Q: The target is a glyoxalase from the DPANN group, possibly one domain of it: MEKEMNSVVHFEIPFDDKKRASAFYEKVFGWQLQDIEEMDYVIARTGETDPKTFMLKKIGIINGGMYKRDEKSSPTPVLVIDVPDINSKLKEIQENGGEITKEKSTIGDMGYYAQAKDTEGNIIGIWETIKK

The starting binder is a nanobody, numbered sequentially along its chain: EVQLVESGGGLVQAGGSLGLSCSASGLLVKYADMGWYRQAPGKQREFVARIDWKGDILYADTVKGRFTISRDNAKNTVYLQMNSLKPEDTAVYYCSSVFYLNILYWGQGTLVTVSS

Here is the predicted structure of the unmutated complex.
């Protein structure tokens, strides 16, 4: 059986100053920034959604987030890859030359998130959606 | 897990009113795009009303002026007040949400029957 592809579904951009970063992306690229005050996190909406379906109007558009830079997080933008089982994928990453840099944590009731280094030293994000 | 639970459905006479509630858990309605949809027997599910994360509201033409969507962030609940009900409003009404990572959530639905 062929191994399923795990798609990039999200991105994370670190900031030092939330207001400054939000203003930049809004002014230059027209993004809609939604501040999640309880989490010191900004949802970056990069495309229009169909008001009747709530789905992004164009194929290939992804939304992202912006988070406060800290010592354990990536200093640069991070691609986030959707996986069906984050525990299994993290083990696979370690077995294939990667290194977990941010341990799995639960994000509300929506999913699990972790970060790892690939073999090149780039930080990537790994996401599993919690499903019924 | 994210759950959306509708309540308030029932039998009502034409011209009457009914209020629906959608109680959310696992996400905060103040940050989500929230909507109401309905499906009559033998028909496709159709859009009824939406309140987005910014608080902007949109109604289907067939319900505009009769239905009001609202949100109570403290109770994490979205409402659909339905007035001047007609037999053609008979349907199963579904609460829906899109938040974070473009994930679409649906409730189980609540039946509204409008008798003539």
């Amino acid at each position: 059986m062929e191994k399923e592809m795990n798609s990039v579904v999200h991105f994370e951009i670190p900031f030092d100053d939330k207001k400054r970063a939000s203003a930049f992306y809004e002014k230059v690229f027209g993004w809609q920034l939604q501040d999640i005050e309880e989490m010191d996190y900004v949802i970056a909406r990069t495309g229009e959604t169909d008001p009747k379906t709530f789905m992004l109007k164009k194929i290939g558009i992804i939304n992202g987030g912006m988070y406060k830079r800290d010592e354990k997080s990536s200093p640069t933008p991070v691609l986030v890859i959707d996986v069906p089982d984050i525990n299994s994928k993290l083990k696979e990453i370690q077995e294939n030359g990667g290194e977990i840099t941010k341990e799995k944590s639960t994000i509300g009731d929506m999913g699990y998130y972790a970060q790892a280094k690939d073999t090149e030293g780039n930080i990537i994000g790994i996401w599993e959606t919690i499903k019924k | 897990e994210v759950q959306l639970v509708e309540s308030g459905g029932g039998l009502v006479q034409a011209g009457g009113s009914l209020g629906l509630s959608c109680s959310a858990s696992g996400l905060l309605v103040k940050y989500a795009d929230m909507g109401w949809y309905r499906q009559a027997p033998g028909k496709q599910r159709e859009f009824v009303a939406r309140i987005d994360w910014k608080g902007d509201i949109l109604y289907a033409d067939t319900v505009k002026g009769r239905f009001t969507i609202s949100r109570d962030n403290a109770k994490n609940t979205v409402y659909l007040q339905m007035n001047s009900l007609k037999p053609e409003d008979t349907a199963v009404y579904y609460c829906s949400s899109v938040f974070y990572l473009n994930i679409l959530y649906w409730g189980q639905g609540t039946l509204v029957t409008v008798s003539s």

Where does it sit?

A: Across target strands bearing His10, Gln34, Tyr41, Ile43, Arg45 and Trp127, reaching helical Glu38, the loop from Pro51 to Met55, and Met110. All structures and outcomes here are computer predictions, with no measurement behind them. Each variant is compared with the reference, the best design so far.

Q: What does K30I do? The binder's Lys30, in CDR1, forms a salt bridge with the target's Glu38.

A: Computed binding goes down, and no reliable pose emerges. Isoleucine probably offers too little to an acidic partner.

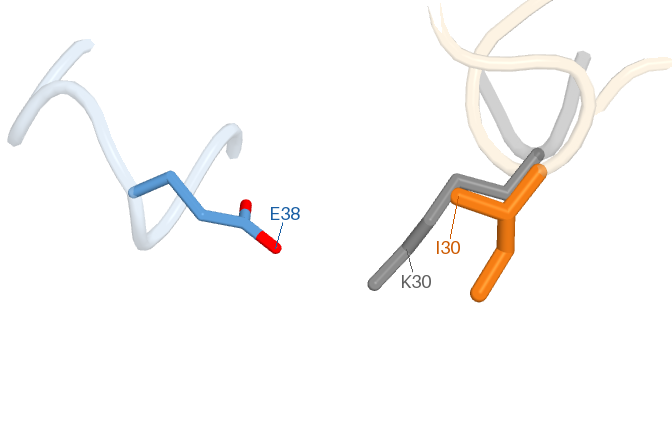
K30I beside the target's Glu38, with the old side chain gray, the new one orange and target residues blue. In every panel, a dashed line is a polar contact in that particular model; the text counts only contacts that most of the models share.

Q: And V98K with L101I, both in CDR3? Val98 rests on the target's Phe54, and Leu101 on its His10 and Trp127.

A: The pair lowers computed binding and leaves the pose uncertain. A charge near Phe54 or a reshaped side chain near Trp127 could be responsible.

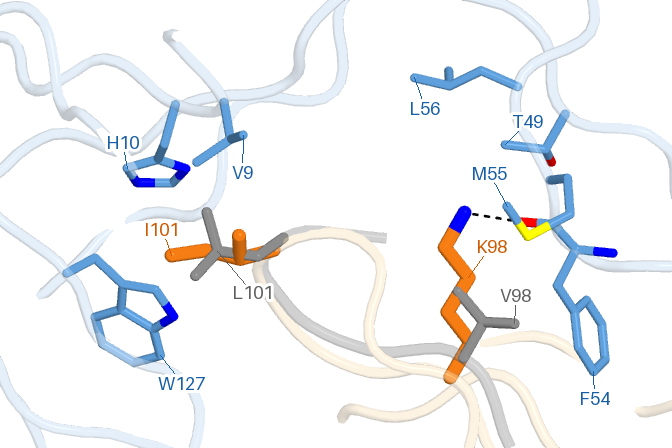
V98K and L101I, with the target's His10, Phe54 and Trp127.

Q: What about V98P, at that same contact with Phe54?

A: Computed binding drops. Proline still touches Phe54, but the binder's Arg50 stops leaning on the target's Pro51, and its Phe99 leaves the target's Ile43. Proline's constrained backbone may distort the loop.

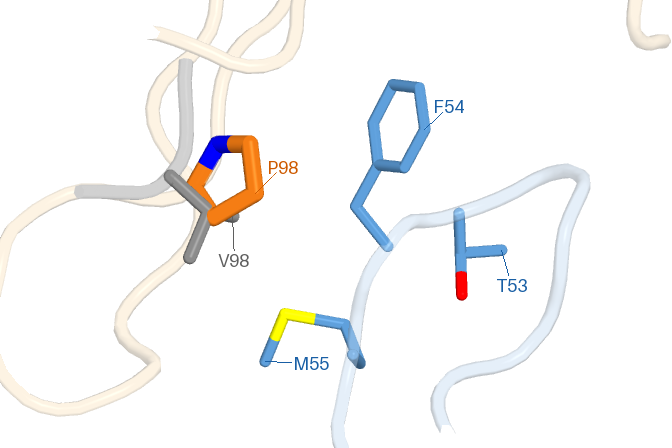
V98P near the target's Thr53, Phe54 and Met55.

Q: Suppose W53N comes with L101V. Trp53, in CDR2, covers the target's Gln32, Gln34 and Arg45, while Leu101 meets His10 and Trp127.

A: Computed binding falls sharply, with no trustworthy pose. Both side chains shrink, so lost packing is plausible at either site.

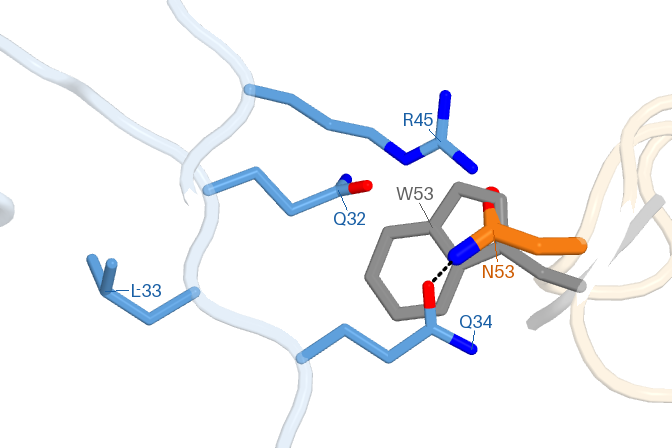
W53N facing the target's Gln32, Gln34 and Arg45.

Q: How about G26Y and D33Y in CDR1? Gly26 grazes the target's Asp109 and Met110. Asp33 forms a salt bridge with its Arg45 and touches Phe54.

A: Down goes computed binding, and the placement is unclear. Losing the charge pair may hurt, as may adding bulk where glycine was.

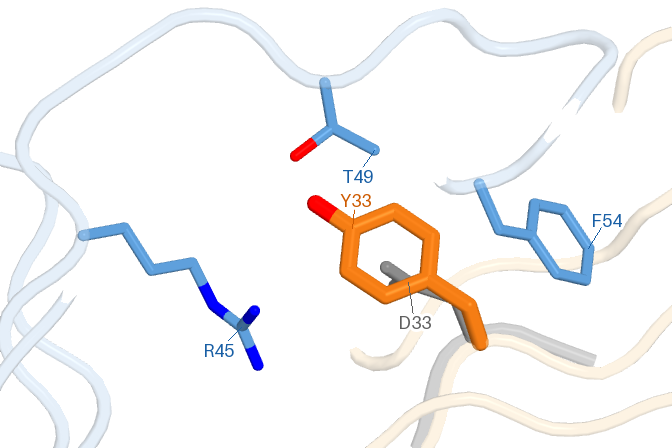
D33Y near the target's Arg45 and Phe54.

Q: What of K30T with N102H? Lys30 pairs with Glu38, and Asn102, in CDR3, just brushes the target's Leu56.

A: There is a large fall in computed binding, without a dependable pose. As with K30I, the positive charge near Glu38 is gone, though the histidine may share the blame.

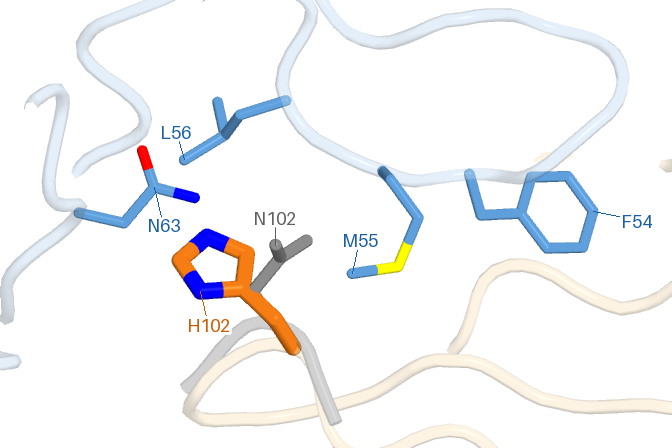
N102H near the target's Phe54, Met55 and Leu56.

Q: And L101M, where leucine lies against His10 and Trp127?

A: Computed binding goes up, so this becomes the reference. Methionine keeps the same partners, which leaves the gain unexplained by contacts alone. Its flexible, unbranched chain may settle better against the rings.

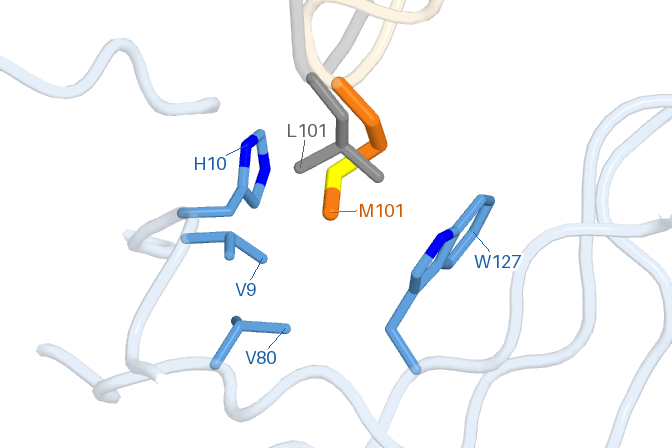
L101M beside the target's His10 and Trp127.

Q: What happens with R50T in CDR2? Arg50 hydrogen-bonds to the backbone of the target's Pro51 and leans on Pro51 and Phe54.

A: Computed binding rises greatly, and Thr50 joins Met101 in the reference. Threonine keeps the hydrogen bond and touches the target's Lys52 and Phe54, while the binder's Asp52 now reaches Phe54 too. A short, neutral side chain probably lets this lysine-bearing loop nestle closer.

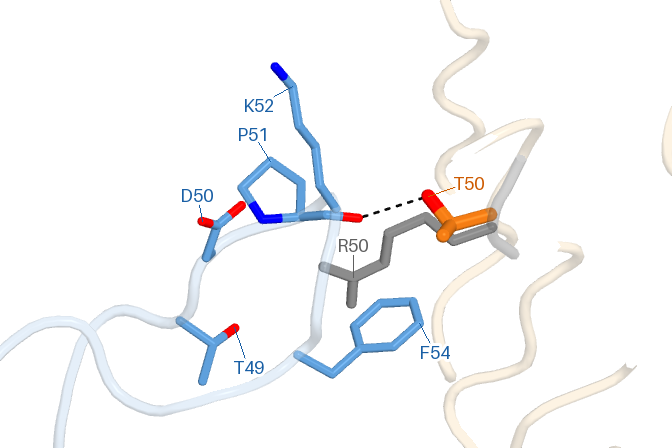
R50T against the target's Pro51, Lys52 and Phe54.

Q: Take Y100F with L104F, in CDR3. Tyr100 sits against the target's Tyr41, Met110 and Trp127, and Leu104 has no consistent partner.

A: Together they raise computed binding, and both enter the reference. Phe100 keeps those neighbors and adds the target's His10 and Ile43, while Phe104 meets its Phe54 and Met55. The binder's Leu28 also gains contact with Glu38. Broader nonpolar packing is the likely reason, but the credit can't be divided.

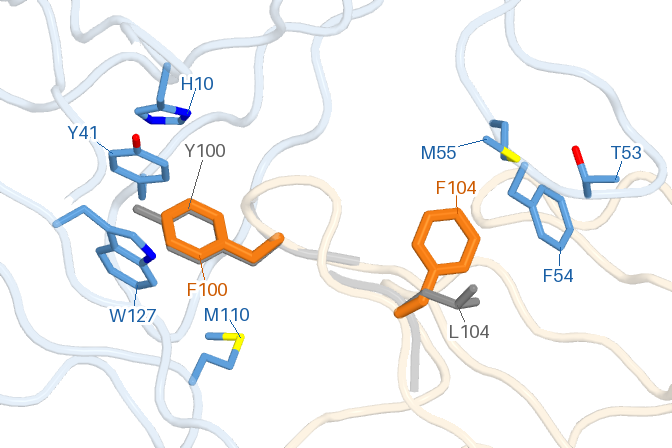
Y100F and L104F among the target's His10, Tyr41, Phe54, Met55, Met110 and Trp127.

Q: What does K30R do at the salt bridge between Lys30 and Glu38?

A: Computed binding holds about level, and the reference keeps lysine. Arginine only skims Glu38. Given the variants with isoleucine and threonine, a nearby positive charge may matter more than an exact bridge.

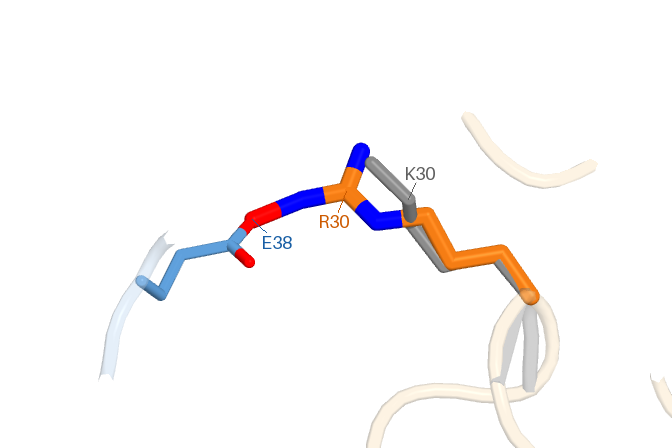
K30R near the target's Glu38.

Q: And N102Y with Y105E, in CDR3? Asn102 now lightly touches Phe54, and Tyr105 grazes the target's Met110 and Lys132.

A: They reduce computed binding. Tyr102 gains the target's Met110 and Thr129 and a hydrogen bond to its Ile130 backbone, while Glu105 merely brushes Lys132. However, the binder's Glu1 and Val2 let go of Asp109, and Phe104 leaves Phe54. The new contacts seem to cost established ones.

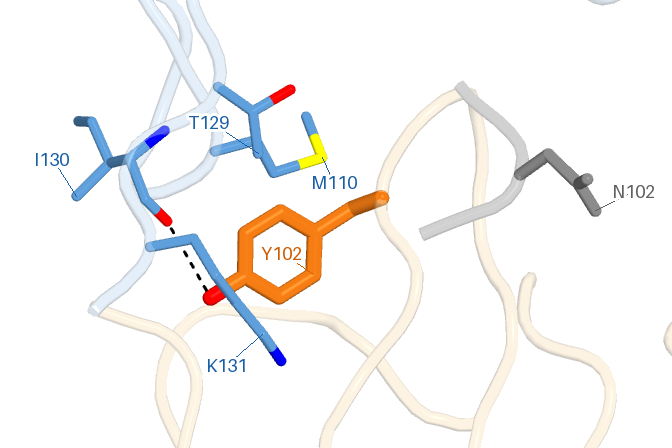
N102Y near the target's Met110, Thr129 and Ile130, with the old binder laid onto the new pose.

Q: How do F100M and F104Y fare? Phe100 contacts His10, Tyr41, Ile43, Met110 and Trp127, and Phe104 lies against Phe54 and Met55.

A: Computed binding declines. Met100 retains only Tyr41 and Met110, and Tyr104 trades its packing for a hydrogen bond to the backbone of the target's Thr53. Either loss of nonpolar contact could account for it.

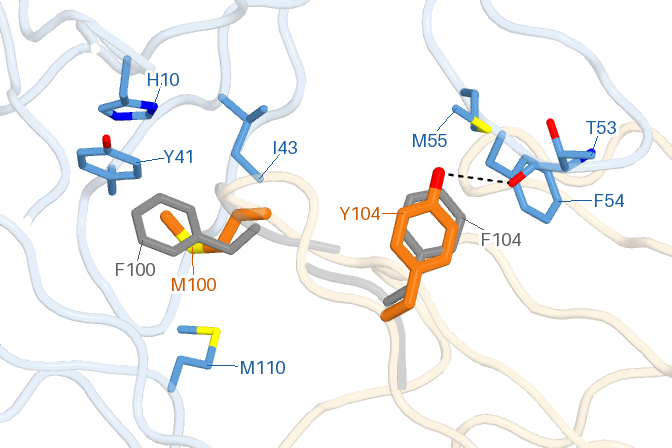
F100M and F104Y among the target's His10, Tyr41, Ile43, Thr53, Phe54 and Met55.

Q: What about Y31H in CDR1? Tyr31 touches the target's Ile36 and Glu38 and hydrogen-bonds to Glu38 and the Glu37 backbone. Its own backbone bonds to Gln34.

A: Computed binding is essentially unchanged, so tyrosine stays. Histidine keeps the Ile36 contact and the bonds to Gln34 and Glu38, which apparently suffice.

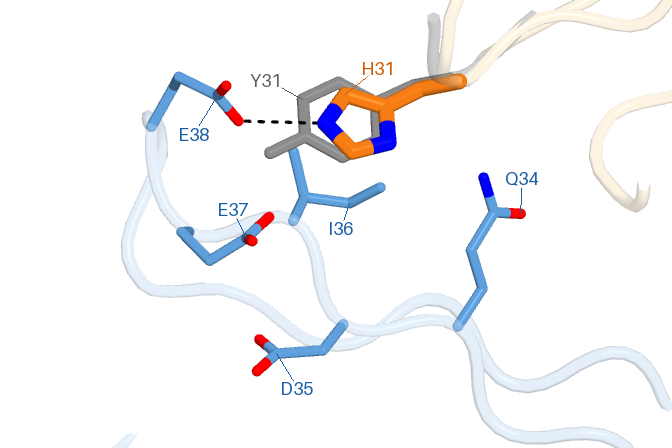
Y31H along the target's Gln34, Ile36, Glu37 and Glu38.

Q: And T50R? Thr50 bonds to the Pro51 backbone and touches Lys52 and Phe54.

A: Computed binding plunges. Arginine keeps the hydrogen bond and the Phe54 contact but rests on Pro51 instead of Lys52. This mirrors R50T and suggests that size or charge makes the difference.

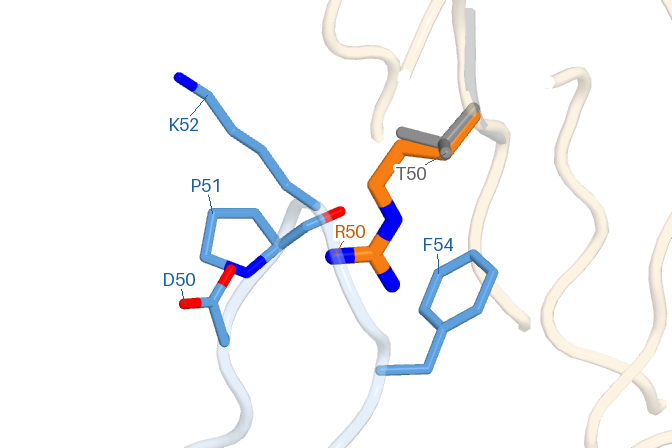
T50R beside the target's Pro51, Lys52 and Phe54.

Q: What does M101I do, where methionine meets His10 and Trp127?

A: It brings computed binding down. Isoleucine keeps both and adds the target's Val9, but the binder's Phe100 loses Ile43 and Phe104 loses Phe54. Branching close to the backbone may shift CDR3, which would also fit the earlier pairs containing L101I and L101V.

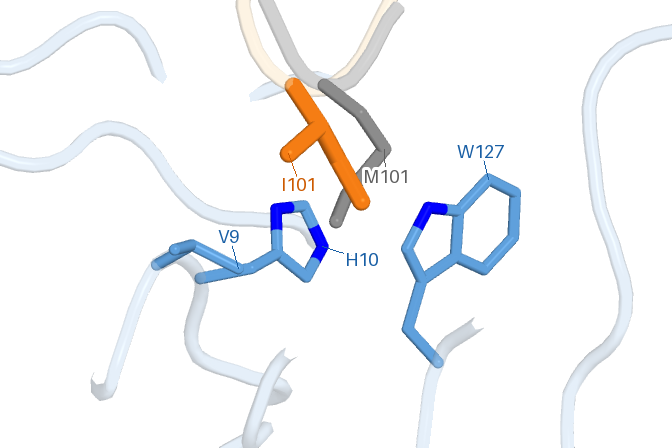
M101I with the target's Val9, His10 and Trp127.

Q: How about W53Q, where tryptophan spans Gln32, Gln34 and Arg45?

A: The result is a steep drop in computed binding. Glutamine keeps Gln34 and Arg45 but misses Gln32. The binder's Tyr31 also loses its bond to Glu37, and Phe99 parts from Ile43. The broad ring probably steadies the surrounding interface, consistent with the pair containing W53N.

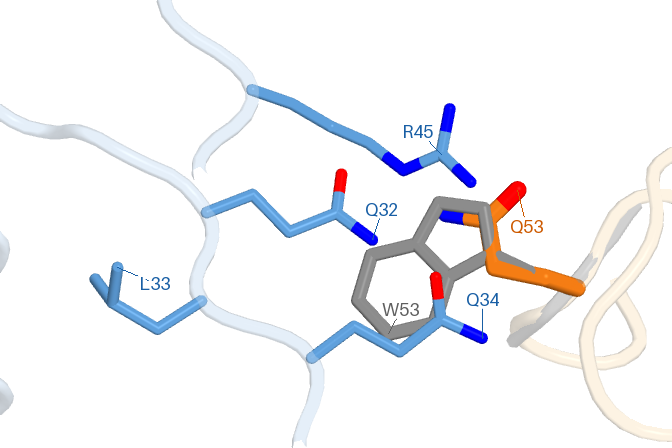
W53Q facing the target's Gln32, Gln34 and Arg45.

Q: And T50R with M101K? Thr50 holds the loop at Pro51, Lys52 and Phe54, and Met101 lies against His10 and Trp127.

A: Computed binding goes far down. Arg50 touches Pro51 and Phe54 without the hydrogen bond. Lys101 keeps methionine's partners, hydrogen-bonds to His10 and forms a salt bridge with the target's Glu12. Elsewhere, the binder's Tyr37 and Phe104 gain packing against Lys52 and Thr53 respectively, while Asp52 loses Phe54 and Phe100 loses His10. T50R alone causes a large drop, so lysine's own effect is unclear, but its polar contacts don't rescue the pair.

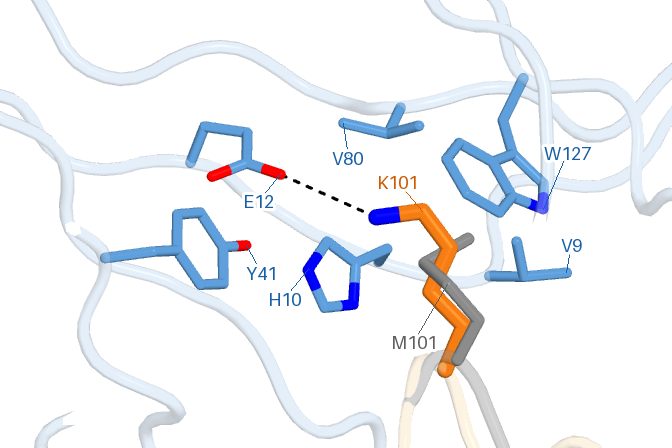
M101K near the target's His10, Glu12 and Trp127.

Q: Which design is best overall?

A: The one carrying R50T, Y100F, L101M and L104F. Its computed binding is far above the start's, and its interface is confidently predicted: EVQLVESGGGLVQAGGSLGLSCSASGLLVKYADMGWYRQAPGKQREFVATIDWKGDILYADTVKGRFTISRDNAKNTVYLQMNSLKPEDTAVYYCSSVFFMNIFYWGQGTLVTVSS

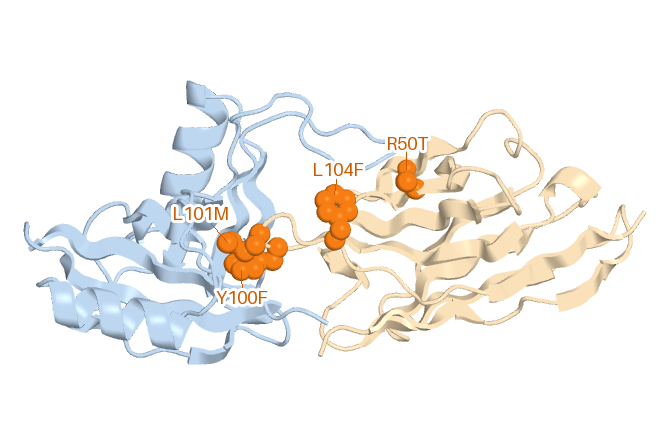
The final complex, with the target pale blue, the binder pale orange and side chains that differ from the start as orange spheres.

Q: So what does this target want from a binder?

A: The predictions favor nonpolar CDR3 side chains over the target's His10, Tyr41, Ile43, Met110 and Trp127, with flexible methionine at binder position 101 and phenylalanine at 100. Phenylalanine at 104 covers Phe54 and Met55, though it is only tested alongside changes at 100. They also favor small, neutral threonine at 50 against the Pro51 loop, and tryptophan at 53 across Gln32, Gln34 and Arg45.

Near Glu38, lysine or arginine serves at 30, and tyrosine or histidine at 31. Asp33 opposite Arg45 looks worth keeping, on weaker evidence.

The changes to avoid are arginine at 50, a smaller polar residue at 53, isoleucine at 30 or 101, and proline at 98. Added contacts are of doubtful value when they displace the packing already there.